# A helical minibinder on the strands of a DUF4783 protein

The surface this binder covers is a set of β-strands and adjoining loops on a DUF4783 domain-containing protein from Mucilaginibacter. Aromatic and aliphatic side chains lie exposed there alongside a histidine and several charged residues. The binder, a 94-residue minibinder, lays its third and fourth helices across them.

Target sequence: MKLLYLPFLIAFYMASAATVTDPIDKVAGLIRQGNVRELSKIFATNIEITIQGEENVYSKVQAGLILDKFFSQNKPVSVKMLHKVNSNPNYLFGVLILNTQKEPFRIAYTLKETEGSLMLIELRIETEKVK

Starting binder sequence: GEELELVRDFDREQAEFLYEELFEKEGLEKGMRDPARAIRLFSRMVWRYDDRYQEAEESGRYSEETLRRFRERIDRIFAVMLDALVEFVRRAQQ

Predicted starting complex, target first:
């Protein structure tokens, strides 16, 4: 009797475990949390970061420091996804609004598939001109 | 109608953006030989779309349905452009 419901529990568990978060939405969640530690795990070896029009190419460590500073000065409150481009599995693009305790920002980011892993290769942050 | 006007204006802006970024700022040869540059141009094009969409929304000239249909059409254009860009990047890396 007790073993008869085990297949149902396994099926329920497997169905729950089969849920996959969209990589674009995963990055949006990490940005919402200001979670640089987890973001840094998906940085490409060299990542381009643009903040307020200043473009630079950074190493993983440098990118982490830049984002730590940004999130410390602009504590995240919420995220609104504006646009996702995911028609090709090799390049994924997201654009979102990050609301912070200070002011809102528009953030665009690019994920590139490399040897089975999606890596963050570009991050653009500008103050959102909102009324 | 108004949806067709939005699509037509967007196509013109995309052509001007590509012309400026590929040919005015970087030169044809340099821009066409740098795969990372091409990806950055696509990312900036997506960014410019959001600026255009915000302007259209703020203008009050367009209904929510028109704006939704415009976004759907642009997503299809982006998909085609991205496929072409991925092929360009693949060829440049050979």
């Amino acid at each position: 009797m007790k073993l008869l419901y085990l297949p149902f529990l396994i099926a329920f568990y497997m169905a729950s475990a089969a849920t996959v978060t969209d990589p674009i939405d995963k990055v949006a969640g990490l940005i919402r949390q200001g979670n640089v530690r987890e973001l840094s795990k998906i940085f490409a070896t060299n990542i381009e970061i643009t903040i307020q029009g200043e473009e630079n190419v950074y190493s993983k460590v440098q990118a982490g420091l830049i984002l730590d500073k940004f999130f410390s000065q602009n504590k995240p409150v919420s995220v609104k996804m504006l646009h996702k481009v995911n028609s090709n599995p090799n390049y994924l693009f997201g654009v979102l609004i990050l609301n912070t305790q200070k002011e809102p920002f528009r953030i665009a980011y690019t994920l590139k598939e490399t040897e089975g892993s999606l890596m963050l290769i570009e991050l653009r942050i500008e103050t959102e001109k909102v009324k | 109608g108004e949806e067709l006007e939005l699509v037509r204006d967007f196509d013109r802006e995309q052509a001007e953006f590509l012309y400026e970024e590929l040919f005015e700022k970087e030169g044809l040869e340099k821009g066409m030989r740098d795969p990372a540059r091409a990806i950055r141009l696509f990312s900036r094009m997506v960014w410019r779309y959001d600026d255009r969409y915000q302007e259209a929304e703020e203008s009050g000239r367009y209904s929510e349905e028109t704006l939704r249909r415009f976004r759907e059409r642009i997503d299809r254009i982006f998909a085609v452009m991205l496929d072409a860009l991925v092929e360009f990047v693949r060829r440049a890396q050979q």

All structures and outcomes here are computed rather than measured, with each predicted complex judged at its interface. Each variant is compared with the parent sequence, meaning the best design up to that point, and mutations always refer to the binder.

## Helix 3 across the strands

W47Q replaces a helix 3 tryptophan that lies against target R106, A108, R124 and E126. The variant underperforms severely in silico and is dropped. The binder can no longer be placed on the target with confidence, so there are no glutamine contacts to inspect. The broad indole probably covers the small alanine and the aliphatic stems of its charged neighbours in a way that glutamine cannot.

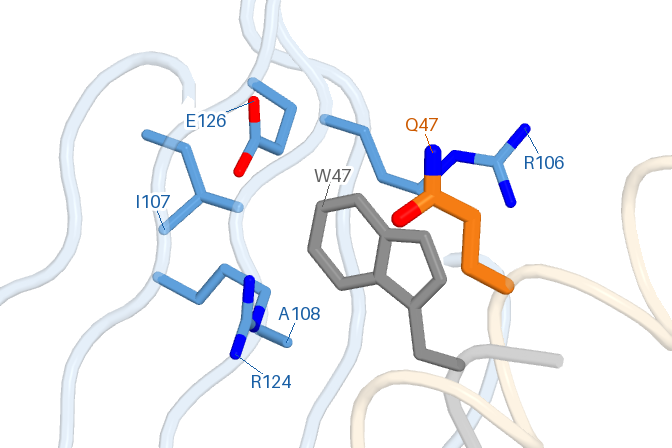
W47Q, with the old side chain in gray, the new one in orange, and target R106, I107, A108, R124 and E126 in blue. The close-ups each come from a single predicted structure, whose polar contacts are dashed; the text goes by what most predictions agree on, which may be fewer bonds.

D50F and F78M change residues on helices 3 and 4 that both rest against target H83. Together they are predicted to impair binding, and neither is kept. This complex is also too uncertain to read. Phenylalanine may crowd position 50, or methionine may be a poor substitute for the ring at 78.

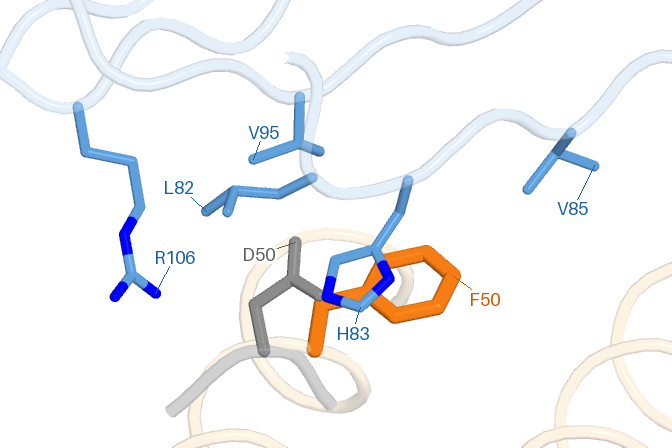
D50F beside target L82, H83, V85, V95 and R106.

A36E alters a helix 3 alanine that has no consistent contact with the target. This variant is far superior by the score and becomes the parent sequence. The glutamate lies against target Y91 and K112, hydrogen bonding to the tyrosine and forming a salt bridge with the lysine. Binder R40, R44 and V86 also gain packing against target E122, R124 and N88, respectively. The longer, acidic side chain seems to secure this end of the helix through partners that alanine cannot reach.

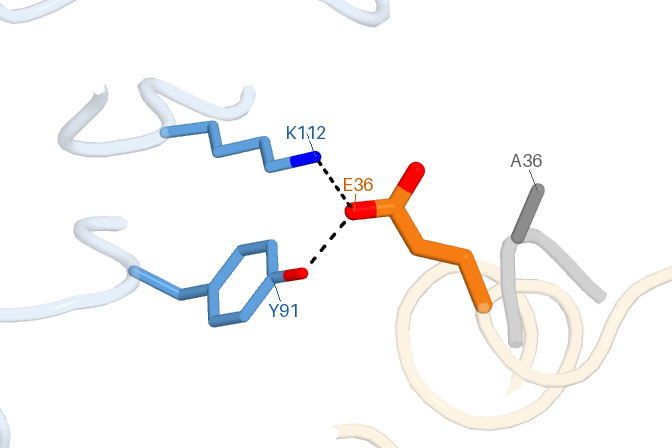
A36E with target Y91 and K112.

In the new parent sequence, binder D50 touches target L82 and H83 and hydrogen bonds to the histidine. D50T outperforms it in silico and is carried forward. Threonine sits against target L82 and V95 and hydrogen bonds to target R106, while binder V46 and F78 ease away from target H83. A small, uncharged residue with a hydroxyl plausibly suits this partly hydrophobic spot better than a carboxylate, which is costly to remove from water.

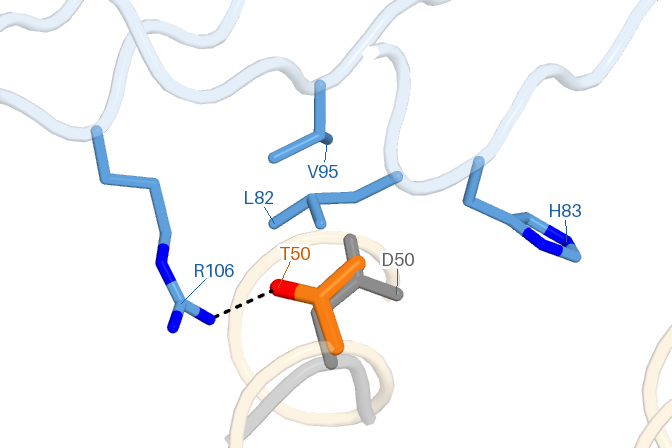
D50T among target L82, H83, V95 and R106.

Next door, D51I removes an aspartate that forms a salt bridge with target R106. Predicted binding is essentially unchanged, and the parent sequence stays. Isoleucine leans on the same arginine, so nonpolar contact may make up for the charge pair, or the pair may contribute little.

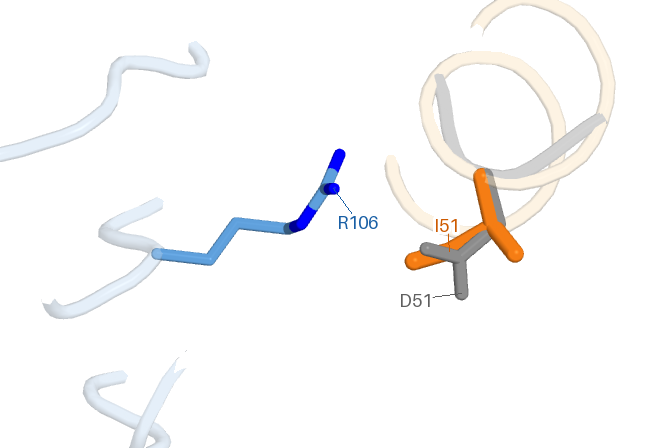
D51I next to target R106.

## Where helices 3 and 4 share the surface

Y49N and L82Y are made together. Binder Y49 contacts target H83, and binder L82, on helix 4, fits against target N88 and F93. The combination is predicted to impair binding greatly and is set aside. No reliable arrangement of the complex emerges. Losing a ring beside the histidine and forcing one into the leucine's place are both plausible causes, but this variant cannot separate them.

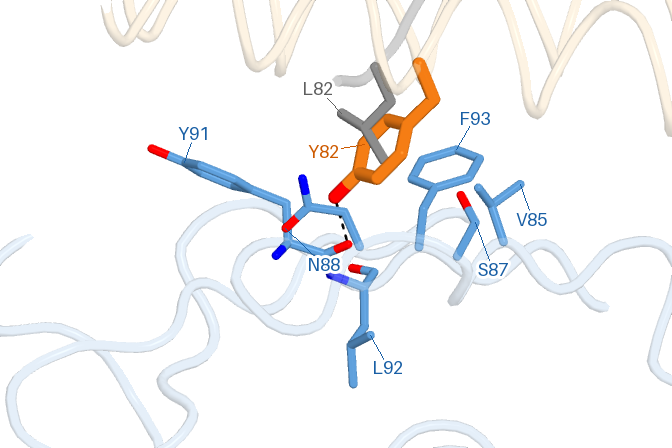
Binder mutation L82Y with target V85, S87, N88, Y91, L92 and F93.

E36T replaces the glutamate that engages target Y91 and K112, while F78I replaces a ring that now only grazes target H83 and V85. By the score, the variant is far inferior to the parent sequence. Binder I78 reaches target V85, but T36 finds no lasting partner. Among other shifts, binder R40, F42 and R44 lose packing, although R44 gains a salt bridge to target E55. Given the effect of A36E alone, losing the glutamate is the likeliest cause, though F78I may contribute.

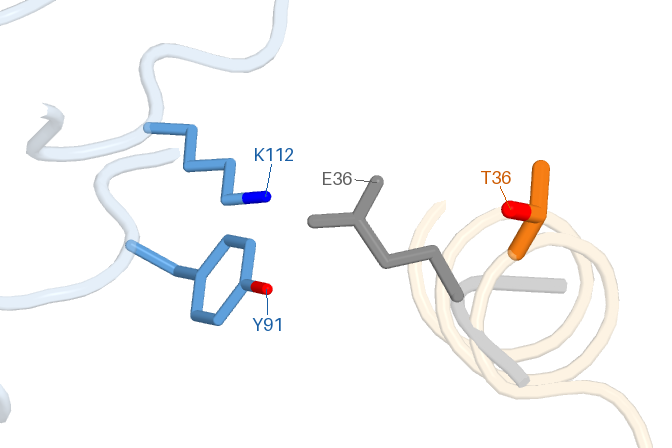
E36T with target Y91 and K112.

S43Y enlarges a helix 3 serine lying against target F93, and D83S shortens a helix 4 aspartate that hydrogen bonds to target N88. The pair underperforms in silico and is not retained. The tyrosine spreads over target F93, A108, E122 and R124, but binder S83 loses hold of the loop, and the salt bridge from binder R40 to target E48 disappears. The ring may displace its neighbours, or the loop hydrogen bond may matter. Either way, wider contact at one position does not guarantee a better design.

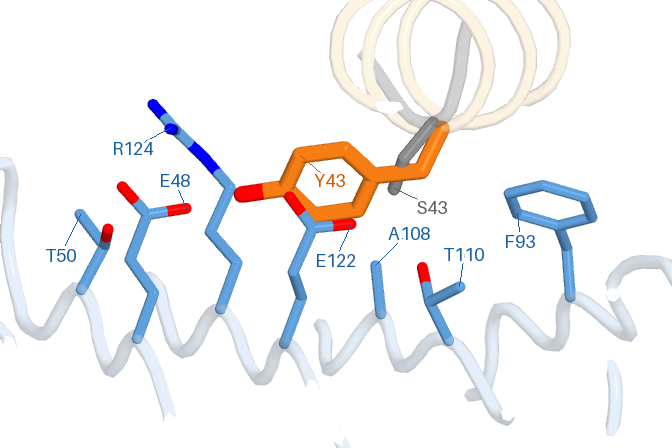
S43Y amid target E48, T50, F93, A108, T110, E122 and R124.

D51Q changes the salt-bridge partner of target R106, and A79P changes a helix 4 alanine that just brushes target S87. The result is level with the parent sequence by the score, so neither is adopted. Glutamine rests on the arginine and proline on the serine, while binder R71 and D75 lose contacts with target H83. Proline often strains a helix, but no net cost shows here.

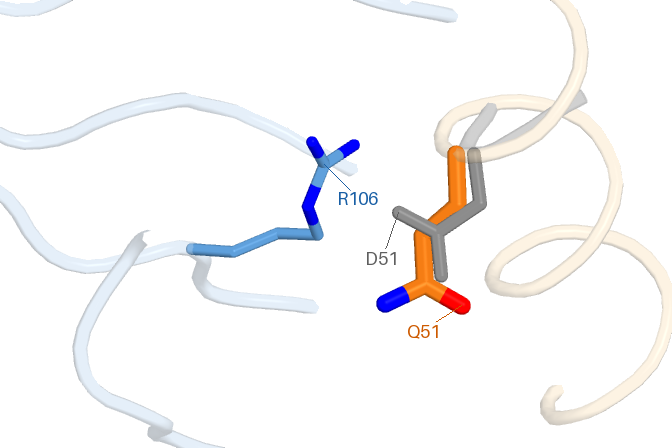
D51Q beside target R106.

## Helices 1 and 2, behind the interface

D11L in helix 1 and G31I in helix 2 affect positions with no regular target contact. The double mutation is predicted to improve binding, and both changes join the parent sequence. Neither new side chain engages the target, so the contacts do not explain the gain. The more hydrophobic residues might stabilize the binder's own fold, but that is conjecture, and neither can be credited alone.

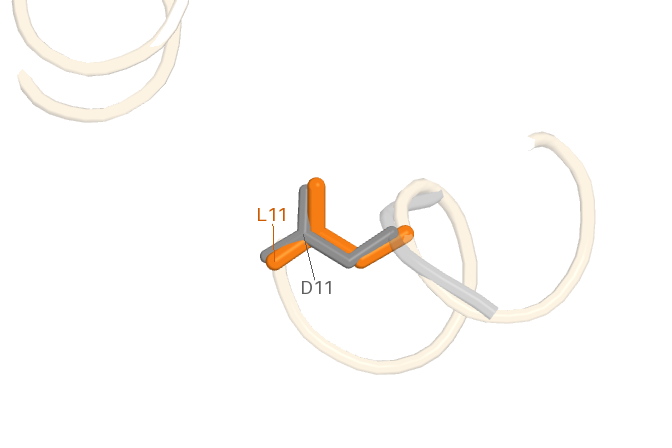
D11L, with no target residue near enough to be drawn.

## Polar contacts along the strands

T50S trims a methyl group from the threonine that touches target L82 and V95 and hydrogen bonds to target R106. The two designs perform alike in silico, and threonine stays. Serine preserves those contacts and adds a backbone hydrogen bond with the arginine, while binder Q54 loses its bond to target E128. This suggests that small size and the hydroxyl matter more than the methyl.

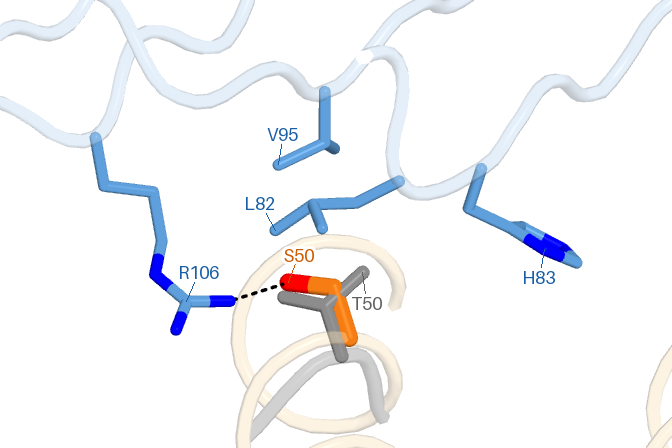
T50S with target L82, H83, V95 and R106.

On helix 4, R71P removes an arginine that hydrogen bonds to the backbone of target L82 and both bonds to and lies against target H83. The variant is neither superior nor inferior by the score, leaving the arginine in place. Proline makes no persistent target contact, so the arginine's interactions appear dispensable, however convincing they look.

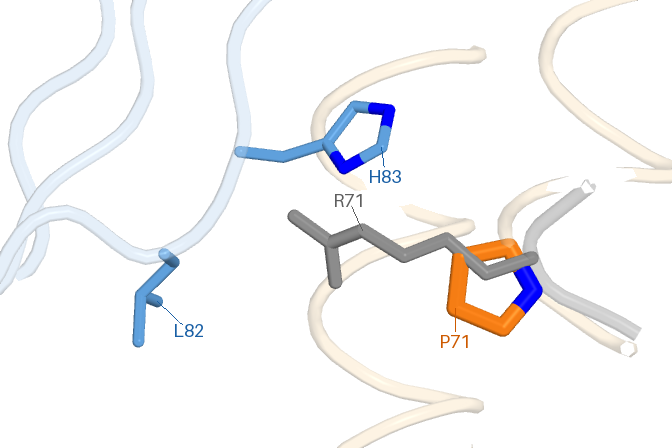
R71P near target L82 and H83.

Binder R40 lies against target E48 and E122, forming a salt bridge with the former. R40Y leaves predicted binding about where it was and is not taken up. Tyrosine touches both glutamates and target I121, and hydrogen bonds to the isoleucine's backbone. These contacts may replace the salt bridge, or the position may simply be permissive.

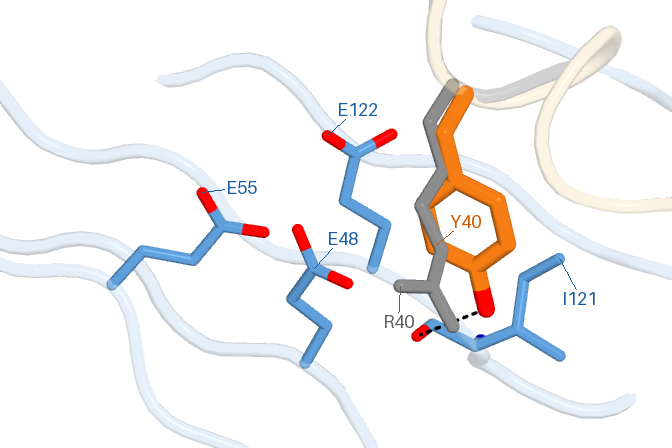
R40Y with target E48, E55, I121 and E122.

Q54N shortens a helix 3 glutamine that hydrogen bonds to target R106 and E128. In silico it makes no clear difference, and the parent sequence stands. Asparagine only skims target L82 and R106. The lost bonds probably offer little over those the same groups can make with water.

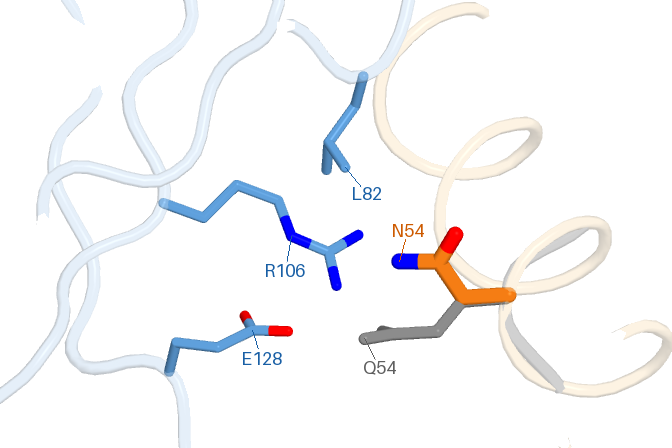
Q54N near target L82, R106 and E128.

R37G strips away a helix 3 side chain that pairs with target E55. The variant roughly ties with the parent sequence by the score and does not replace it. Glycine has no stable contact with the target, which suggests that this salt bridge carries little of the interface.

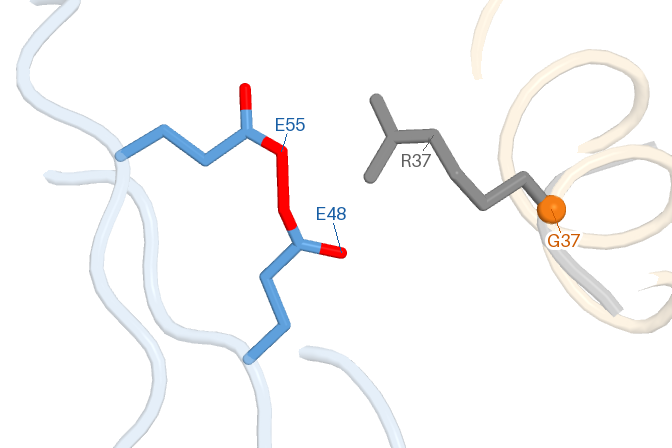
R37G with target E48 and E55.

## Around target R106 and the aromatic patch

T50W and D51N change adjacent partners of target R106: the threonine that also touches target L82 and V95, and the salt-bridging aspartate. This variant is inferior by the score and is discarded. Tryptophan contacts target L82 and R106 but not V95, asparagine hydrogen bonds to the arginine, and binder R71 loses its contacts with target L82 and H83. Since position 51 tolerates other substitutions, bulk at 50 is the more likely problem. That agrees with the variant containing D50F, although neither aromatic residue is tested alone.

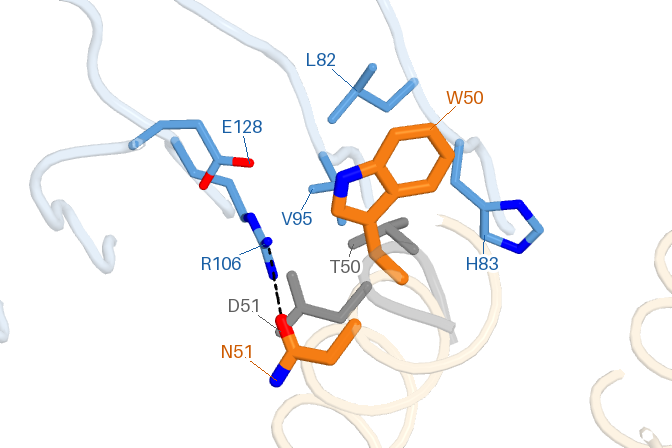
T50W and D51N with target L82, H83, V95, R106 and E128.

I39L reshapes a helix 3 residue seated on target Y91 and F93, and D51E lengthens the aspartate paired with target R106. Binding is predicted to hold steady, and neither mutation is kept. Leucine retains contact with the tyrosine only, and glutamate hardly reaches the arginine. A similar hydrophobic residue seems adequate at 39, and the salt bridge at 51 again looks optional.

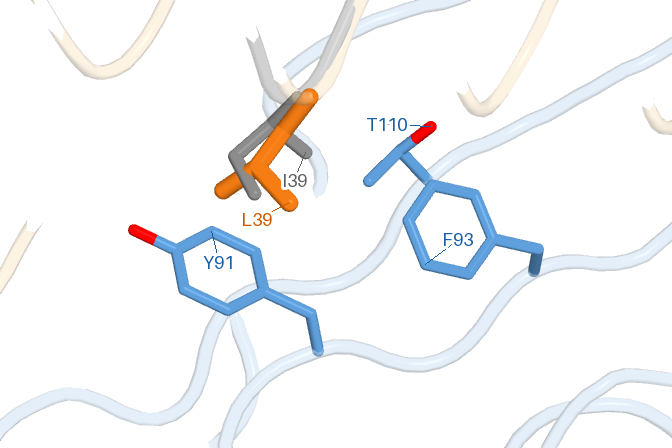
I39L beside target Y91, F93 and T110.

## The acidic patch and the loop beside helix 4

R40N puts a short amide in place of the arginine lying on target E48 and E122. It performs on a par with the parent sequence in silico, so arginine remains. Asparagine gives up the salt bridge and hydrogen bonds to target E122. With arginine, tyrosine and asparagine all comparable, position 40 apparently needs neither positive charge nor bulk.

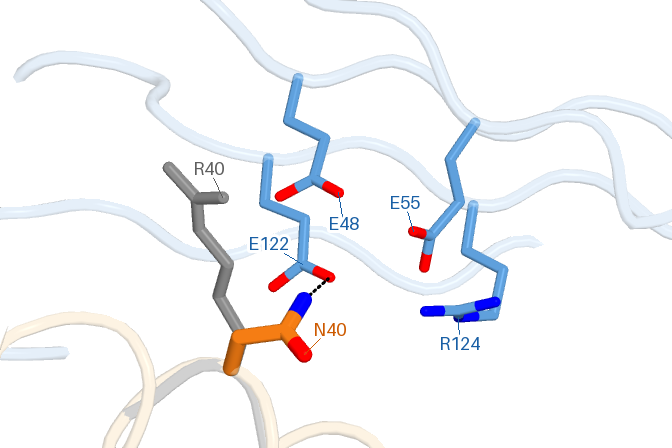
R40N with target E48, E55, E122 and R124.

A79Q extends the helix 4 alanine that sits just within reach of target S87. No appreciable change in binding is predicted, and alanine is retained. Glutamine makes fuller contact with the serine, as proline does, but touching this loop residue seems to bring little benefit.

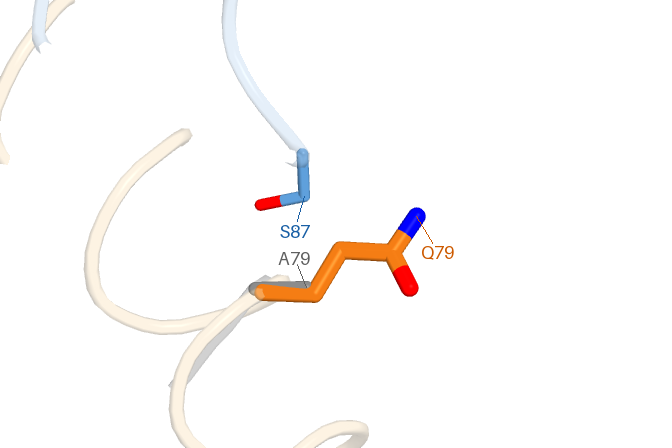
A79Q next to target S87.

## The whole interface

The best design overall carries D11L, G31I, A36E and D50T. It far outperforms the starting design in silico, and its interface is predicted with confidence.

Final binder sequence: GEELELVRDFLREQAEFLYEELFEKEGLEKIMRDPERAIRLFSRMVWRYTDRYQEAEESGRYSEETLRRFRERIDRIFAVMLDALVEFVRRAQQ

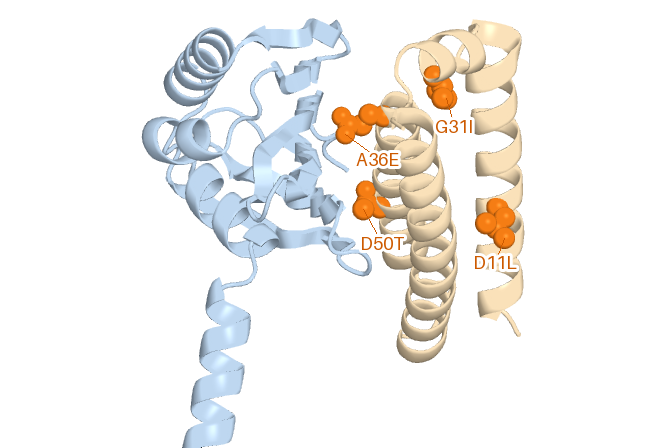
The final complex, with the target in pale blue, the binder in pale orange and the side chains that differ from the start as orange spheres.

The predictions favor a binder whose helix 3 presents a glutamate at 36 to target Y91 and K112, a tryptophan at 47 to the surface around target A108, and a small hydroxyl residue at 50, either threonine or serine, to target L82, V95 and R106. Around these, binder I39, F42, V46, L82 and V86 form a hydrophobic cover over target V85, Y91 and F93, and binder Y49 meets target H83, though none of these is tested alone. Leucine at 11 and isoleucine at 31 are favored as a pair, away from the target. The polar contacts from binder positions 37, 40, 51, 54 and 71 can each be altered with little predicted effect, as can the residue at 79.

The predictions argue most clearly against giving up the tryptophan at 47 or the glutamate at 36. Less certainly, because the evidence comes from paired mutations, they discourage aromatic bulk at binder positions 43, 50 and 82, and the loss of binder Y49, F78 or D83.